# Tuning a minibinder against a MarR family regulator

The starting design was a 76-residue minibinder that laid its second and third helices, and the loop between them, against a MarR family DNA-binding transcriptional regulator from Gammaproteobacteria.

Target: MIHYTEDSVPTRLSIAHLIFLLNQHKDRLLEKYLKPFNITGAQFRVMRLIMVEQVDTPSELTRLLSIDSGAMTRMLDRLEQRNLLVRERCPNDRRQVRLKPTQEGIELSQEVHGLAADLLNELTGELSSDELSELYRIIRKILEPTGLMDEWSKEAKPE

Starting binder: GLTPKEFVEKYLEKFDKIIEDHKNGDKNALFNLMFTFTEAMGELERMAFEPEDGYFELAEKLYDARDKVFKILLKN

Co-folded model of the target and the binder:
């Protein structure tokens, strides 16, 4: 369906600007919830990749996050200094060194994840349950042509 | 290369330019702010600035400056 013509494009605050503002508001809230833990969004994503995706080399982290390699090296050294991760030798090849979370890193990541509900409630707290459900439906509908939503449905499910 | 503070100051100057261009009749100021702020935050992430570099304070400076520019642009 065509909703806009050259003559009807908003000149001030369009849906594109609203999407931009909403995403930035979400990111600012994430920073707010990360600040008490003294970690950045990038550091948190590194810890999640190590813990959840079992990514354990600096080069793969650099590739996945598009972080400068020198910056990644400094970040990993600092996370190790904070005892959030360590370098361990591979059991099958003692010359290979792999990144592993420490117990403190696991606990920090779990604590930050436990704030997900607080973050989402602050983000959507002015919405009724019906409004939240409708927002979800509308966003998924807009994203359907991208094919990204198909990736979620390709996993094996009992249904 | 640029320090974290120098990266932020570079973008604060770009925000000032957006305001000036708006005063001179530029109709694209809101889109320019959107793209410029997105670029600034993307560079902060790619450089992986850390709390020891003042990341939280510098990021808030960018958010606050973006908010100020939005308010100026939306008044007209």
């Amino acid at each position: 369906m065509i909703h806009y013509t050259e003559d009807s494009v908003p000149t001030r605050l369009s849906i594109a600007h609203l999407i931009f503002l909403l995403n930035q508001h979400k990111d600012r809230l994430l920073e707010k919830y990360l600040k008490p833990f003294n970690i950045t969004g990038a550091q948190f994503r590194v810890m999640r990749l190590i813990m959840v995706e079992q990514v354990d080399t600096p080069s793969e982290l650099t590739r996945l996050l598009s972080i400068d390699s020198g910056a990644m090296t400094r970040m990993l050294d600092r996370l190790e200094q904070r005892n959030l991760l360590v370098r361990e030798r591979c059991p099958n090849d003692r010359r290979q060194v792999r990144l592993k979370p420490t117990q403190e890193g696991i606990e920090l990541s779990q604590e930050v994840h436990g704030l997900a509900a607080d973050l989402l409630n602050e983000l959507t707290g002015e919405l009724s349950s019906d409004e939240l459900s409708e927002l979800y439906r509308i966003i998924r509908k807009i994203l359907e042509p991208t094919g990204l939503m198909d990736e979620w449905s390709k996993e094996a499910k009992p249904e | 290369g640029l320090t974290p503070k120098e990266f932020v100051e570079k973008y604060l100057e770009k925000f000032d330019k957006i305001i000036e261009d708006h005063k001179n009749g530029d109709k694209n100021a809101l889109f320019n702010l959107m793209f410029t702020f997105t670029e600034a935050m993307g560079e902060l992430e790619r450089m992986a600035f850390e709390p020891e570099d003042g990341y939280f304070e510098l990021a808030e400076k960018l958010y606050d400056a973006r908010d100020k520019v939005f308010k100026i642009l939306l008044k007209n």

On helix 2, L30, F31, M34 and F37 covered the target surface around H17, F20 and Q24. The loop's E50 and E52 paired with target R78. On helix 3, Y55 and F56 lay near target E31 and K35, while E60, D64 and D67 converged on target R28.

Every structure and outcome here came from prediction, with no binding experiment behind it. A script made each candidate by mutating the best design so far, the baseline.

## 1. E60K

With E60K, predicted binding was much weaker, and the complex could not be modelled confidently. This helix 3 glutamate had formed a salt bridge with target R28, which a lysine would probably repel.

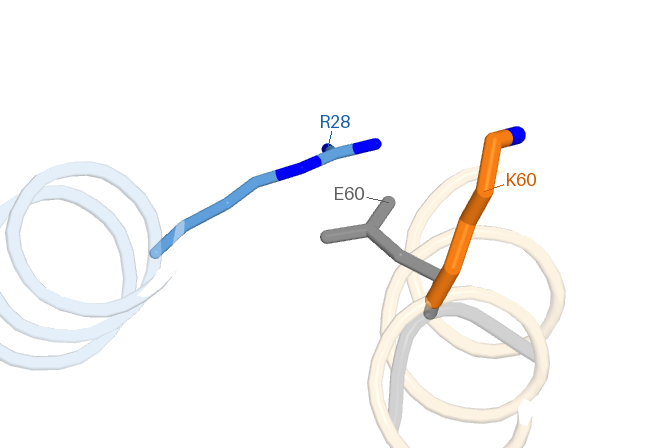
E60K beside target R28, with the old side chain in gray, the new in orange and target residues in blue. Only one of the repeated predictions is pictured each time, with dashes for its possible hydrogen bonds; the discussion ignores those that don't recur across predictions.

## 2. A48V, F56Y, L74Q

Together, A48V, F56Y and L74Q were predicted to be strongly deleterious. A48 had touched target A71, F56 had rested on target K35, N38 and I39, and L74 had made a backbone hydrogen bond with target R12. No reliable placement emerged, and no single mutation could be blamed.

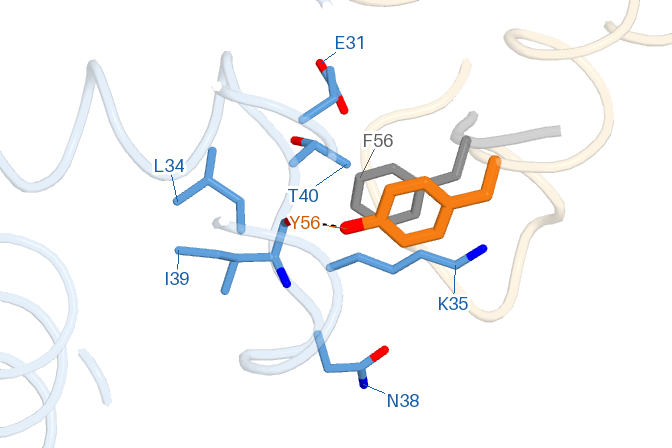
F56Y among target E31, L34, K35, N38, I39 and T40.

## 3. F37T, D67Q, L74W

The combination of F37T, D67Q and L74W lowered predicted affinity, and the binder's position became uncertain. It removed a ring from target F20 and Q24 and a charge from target R28, while adding bulk near target R12. Any of these could have mattered.

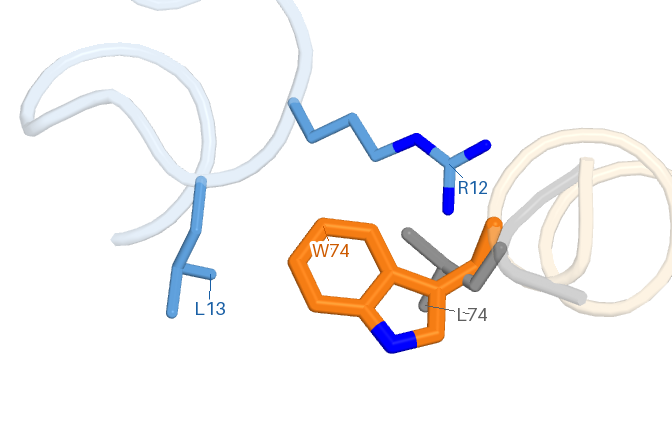
L74W near target R12 and L13.

## 4. R46E, Y63I, R66L

R46E with Y63I and R66L was computed to be highly unfavorable. The original residues had hydrogen-bonded to the target's D68 backbone, R28 backbone and Q24, respectively. The new model was too uncertain to show what replaced those bonds.

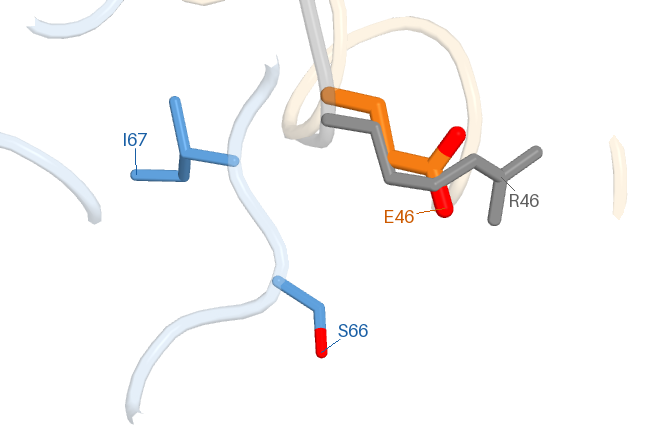
R46E near target S66 and I67, with the candidate laid onto the baseline's pose.

## 5. M41K

Predicted affinity rose with M41K, which became the baseline. The methionine on helix 2 had no consistent partner, whereas the lysine formed a salt bridge with target E31. That pairing probably outweighed the new proximity of binder E45 to the same acid. Binder F70 also reached target L13.

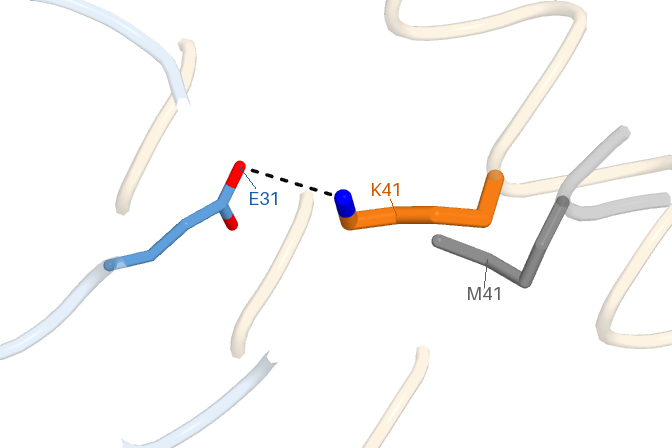
M41K beside target E31.

## 6. R46L, P51R, D64L

The candidate carrying R46L, P51R and D64L was far inferior by the score and gave no trustworthy arrangement. R46 had leaned on target A71, P51 had touched target N38, and D64 had paired with target R28. Losing that last salt bridge was one plausible cause.

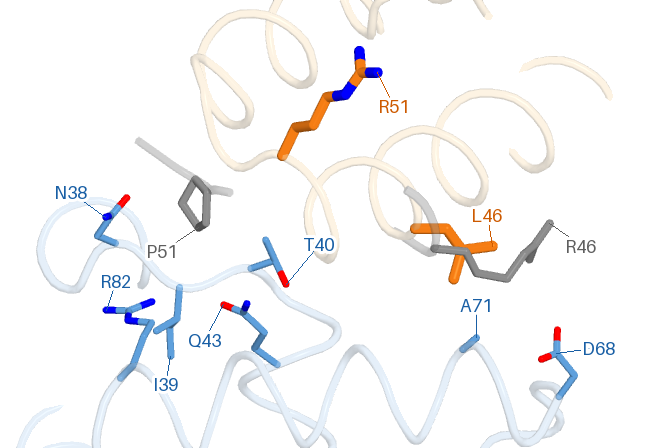
R46L and P51R with target N38, T40, Q43, D68, A71 and R82.

## 7. F49Y

F49Y weakened predicted binding. The phenylalanine at the end of helix 2 had made no persistent contact, while the tyrosine lay against target A71, R74 and M75 and made a backbone hydrogen bond with target Q43. These added contacts did not explain the decline.

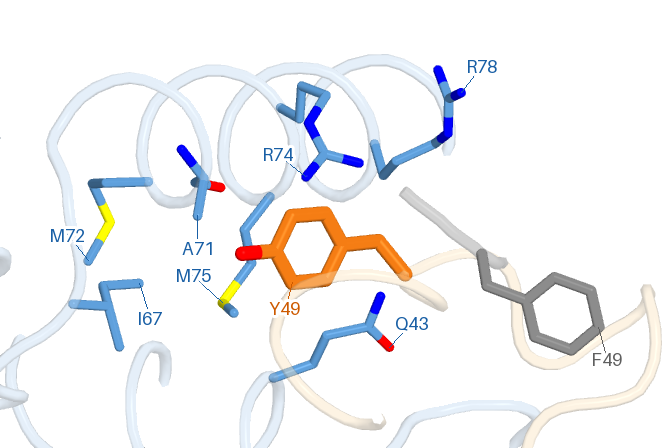
F49Y near target Q43, A71, R74 and M75, with the old binder laid onto the new pose.

## 8. F7L, R46E, R66F

F7L, R46E and R66F were jointly predicted to be beneficial, and all three were carried forward. Position 7 stayed out of the interface, and position 46 still touched target A71. On helix 3, R66 had hydrogen-bonded to target Q24 but sat near the positive target R28, whereas F66 nestled against target F20, L21 and Q24. Trading repulsion for hydrophobic packing was a likely explanation, though R66F was never tested alone. Binder F49 also gained contact with target M75.

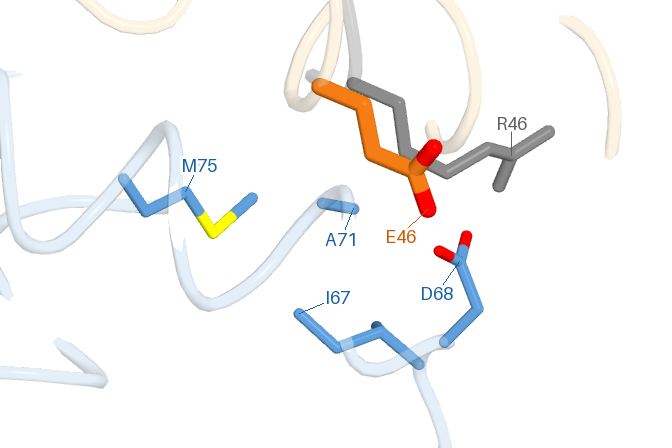
R46E with target I67, D68, A71 and M75.

## 9. F56E

F56E was computed to be unfavorable. The glutamate kept the ring's contact with target K35 and even added a salt bridge to it. Presumably this spot valued nonpolar surface above a charge pair that had to compete with water.

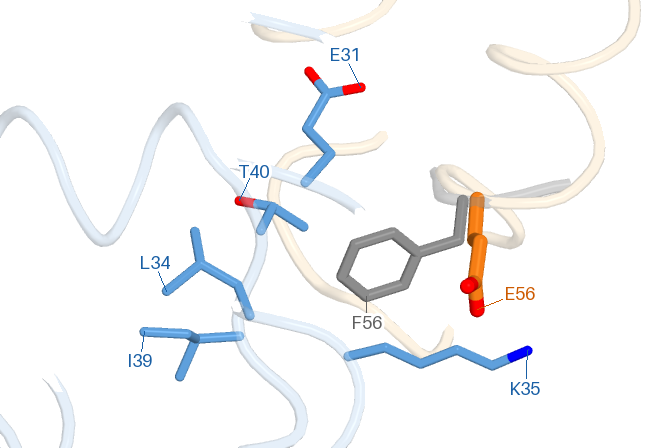
F56E among target E31, L34, K35, I39 and T40.

## 10. E45I

Predicted affinity fell with E45I. It removed an acid from beside target E31 but also broke a salt bridge to target R45, and the isoleucine only grazed target A42. Binder Y63 lost its hydrogen bond to target E31 as well, so the costs apparently exceeded the relief.

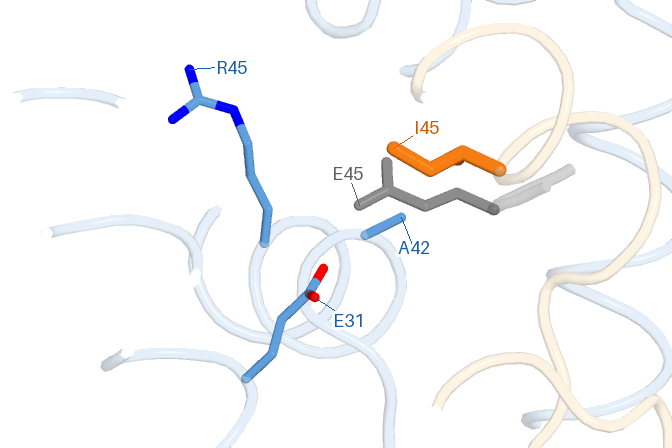
E45I with target E31, A42 and R45.

## 11. P51D

P51D strengthened predicted binding and joined the baseline. The loop proline had rested on target N38 and T40, yet the aspartate held no lasting contact. Instead, binder F49 reached target I67 and binder E50 shifted its packing from target R78 to R74, forming a salt bridge there. The loop may have settled into a better fit, even though binder E45 let go of target R45.

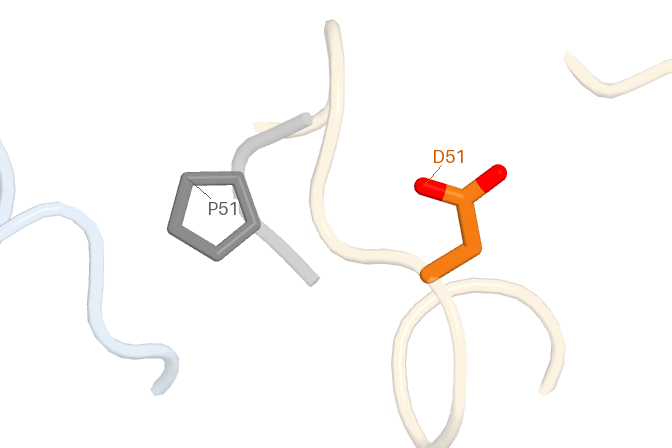
P51D, with the old binder laid onto the new pose and no target residue close enough to draw.

## 12. N24K

N24K was predicted to be neutral and was not kept. Neither side chain at this helix 1 position engaged the target. Binder F31 slipped off target H17 without evident cost.

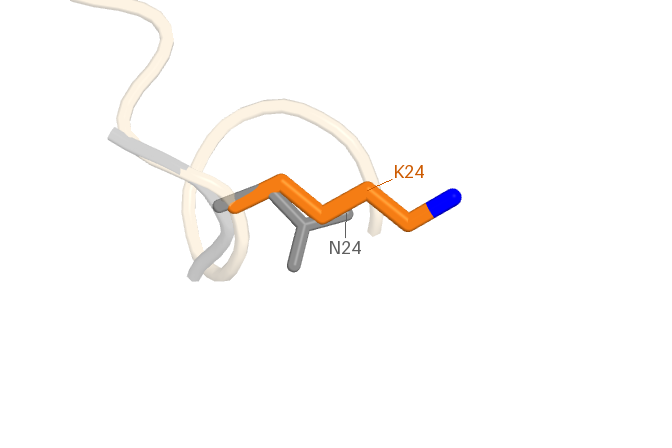
N24K, with no target residue near enough to show.

## 13. F66Y

By the score, F66Y was inferior. Both rings lay on target F20, L21 and Q24, so the hydroxyl may have suited this largely nonpolar patch poorly. Farther away, binder F49 lost its contacts with target A42, Q43 and I67, although binder E45 regained target R45.

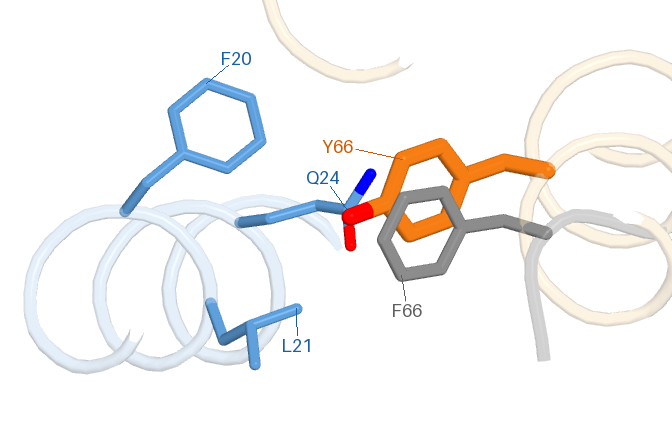
F66Y against target F20, L21 and Q24.

## 14. F31N, E50L, F66V

Predicted affinity dropped sharply with F31N, E50L and F66V, and no dependable complex was obtained. The candidate gave up a ring on target H17, a salt bridge to target R74 and the ring covering target F20, L21 and Q24. Their costs could not be separated.

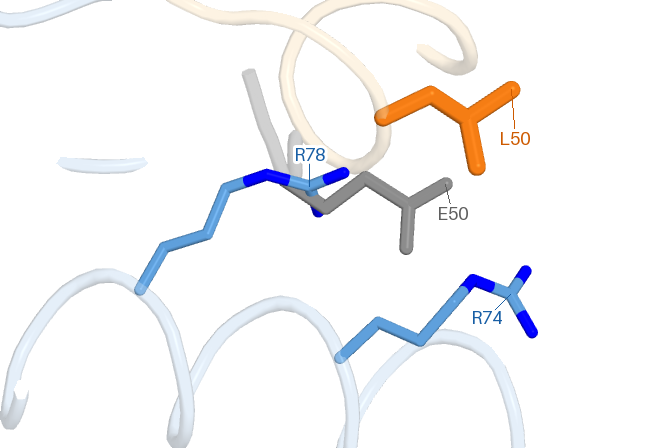
E50L near target R74 and R78.

## 15. F49W, F56L, Y63W

Combining F49W, F56L and Y63W was predicted to be deleterious. W49 left the site formed by target A42, I67, A71 and M75 and merely brushed target R78. L56 retained only target K35, and W63 lacked the tyrosine's hydrogen bond to target E31. Shape seemed to matter beyond hydrophobicity alone.

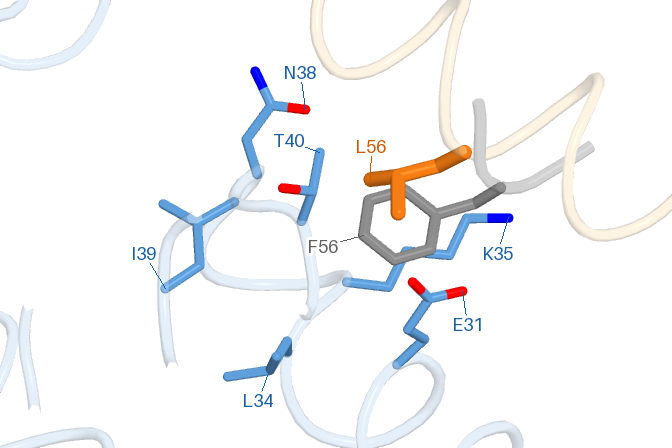
F56L among target E31, L34, K35, N38, I39 and T40.

## 16. E50D

E50D left predicted binding essentially unchanged, so the baseline stood. The shorter acid preserved both the packing and the salt bridge with target R74, suggesting that length was not critical here.

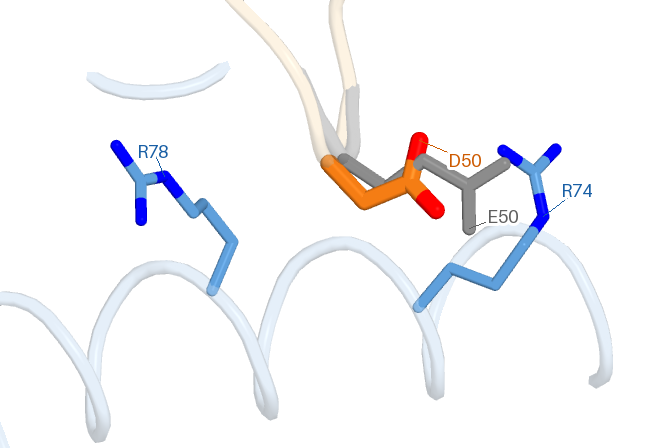
E50D near target R74 and R78.

## 17. F31Y

F31Y was computed to be neutral and was not adopted. The tyrosine lost the phenylalanine's contact with target H17, which suggested that this contact contributed little.

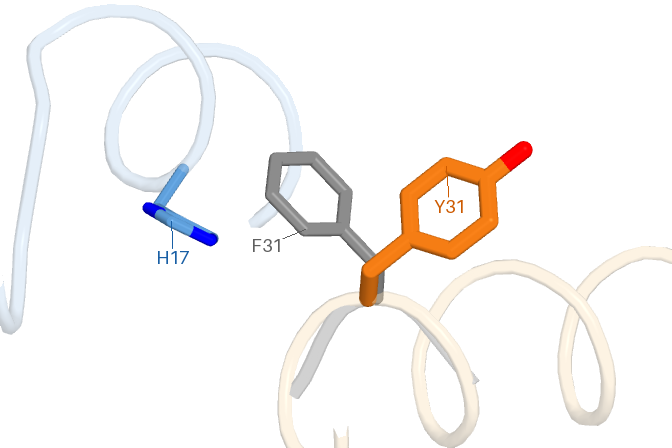
F31Y beside target H17.

## 18. L30P, F49Y, E52D

With L30P, F49Y and E52D, predicted binding was weaker. P30 still touched target H17, but proline may have strained helix 2. Y49 lost target I67 and Q43, while D52 kept its salt bridges to target R78 and R82 but no longer packed against target N38 or R82. Only F49Y had been tried alone, also with a predicted loss, on an earlier baseline.

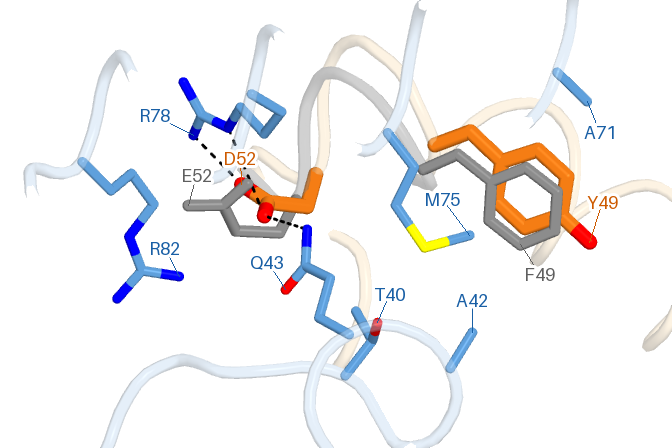
F49Y and E52D with target A42, Q43, A71, M75, R78 and R82.

## 19. M34P, E50W, E52T

The set M34P, E50W and E52T was computed to be unfavorable. P34, within helix 2, kept target F20 but lost target H17. W50 still lay on target R74 and T52 hydrogen-bonded to target N38, but the loop's salt bridges were gone. Helix strain and lost charge were both plausible causes.

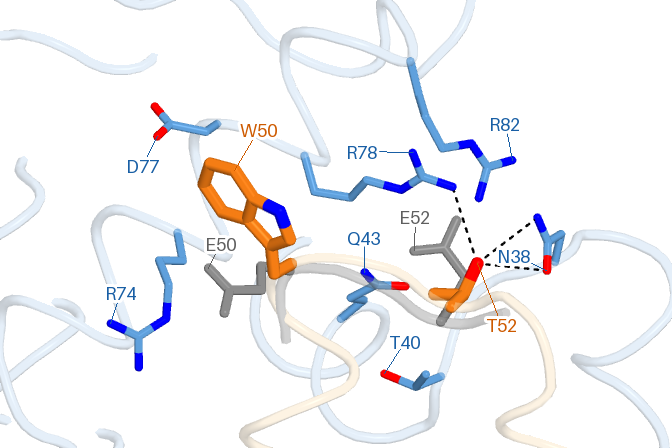
E52T and E50W with target N38, Q43, R74, D77, R78 and R82.

## What this target wants from a binder

The best design was candidate 11, carrying F7L, M41K, R46E, P51D and R66F. Its predicted binding was much stronger than the starting design's, and its interface was modelled with confidence.

Final binder: GLTPKELVEKYLEKFDKIIEDHKNGDKNALFNLMFTFTEAKGELEEMAFEDEDGYFELAEKLYDAFDKVFKILLKN

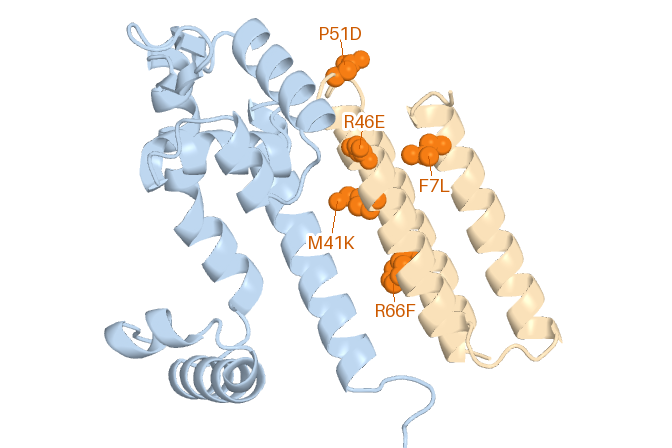
The final complex, with the target in pale blue, the binder in pale orange and the mutated side chains as orange spheres.

The predictions favored well-fitted aromatic rings: F66 on target F20, L21 and Q24, F49 among target A42, I67, A71 and M75, and F56 along target L34 and K35. Tyrosine at 49 or 66 and glutamate at 56 each lowered predicted affinity on its own. Binder M34, F37 and F70 extended the packing, and Y55 and Y63 hydrogen-bonded to target E31, though none of these was tested individually.

They also favored complementary charge: lysine at 41 for target E31, acids at 60, 64 and 67 around target R28, and loop acids at 50 and 52 for target R74, R78 and R82. Either acid served at 50, aspartate was preferred to proline at 51, and glutamate to isoleucine at 45. Position 24 tolerated lysine, and 31 tolerated tyrosine.

The models argued against positive charge near target R28. Less directly, since these mutations came in groups, they also argued against stripping the loop's acids or placing proline within helix 2.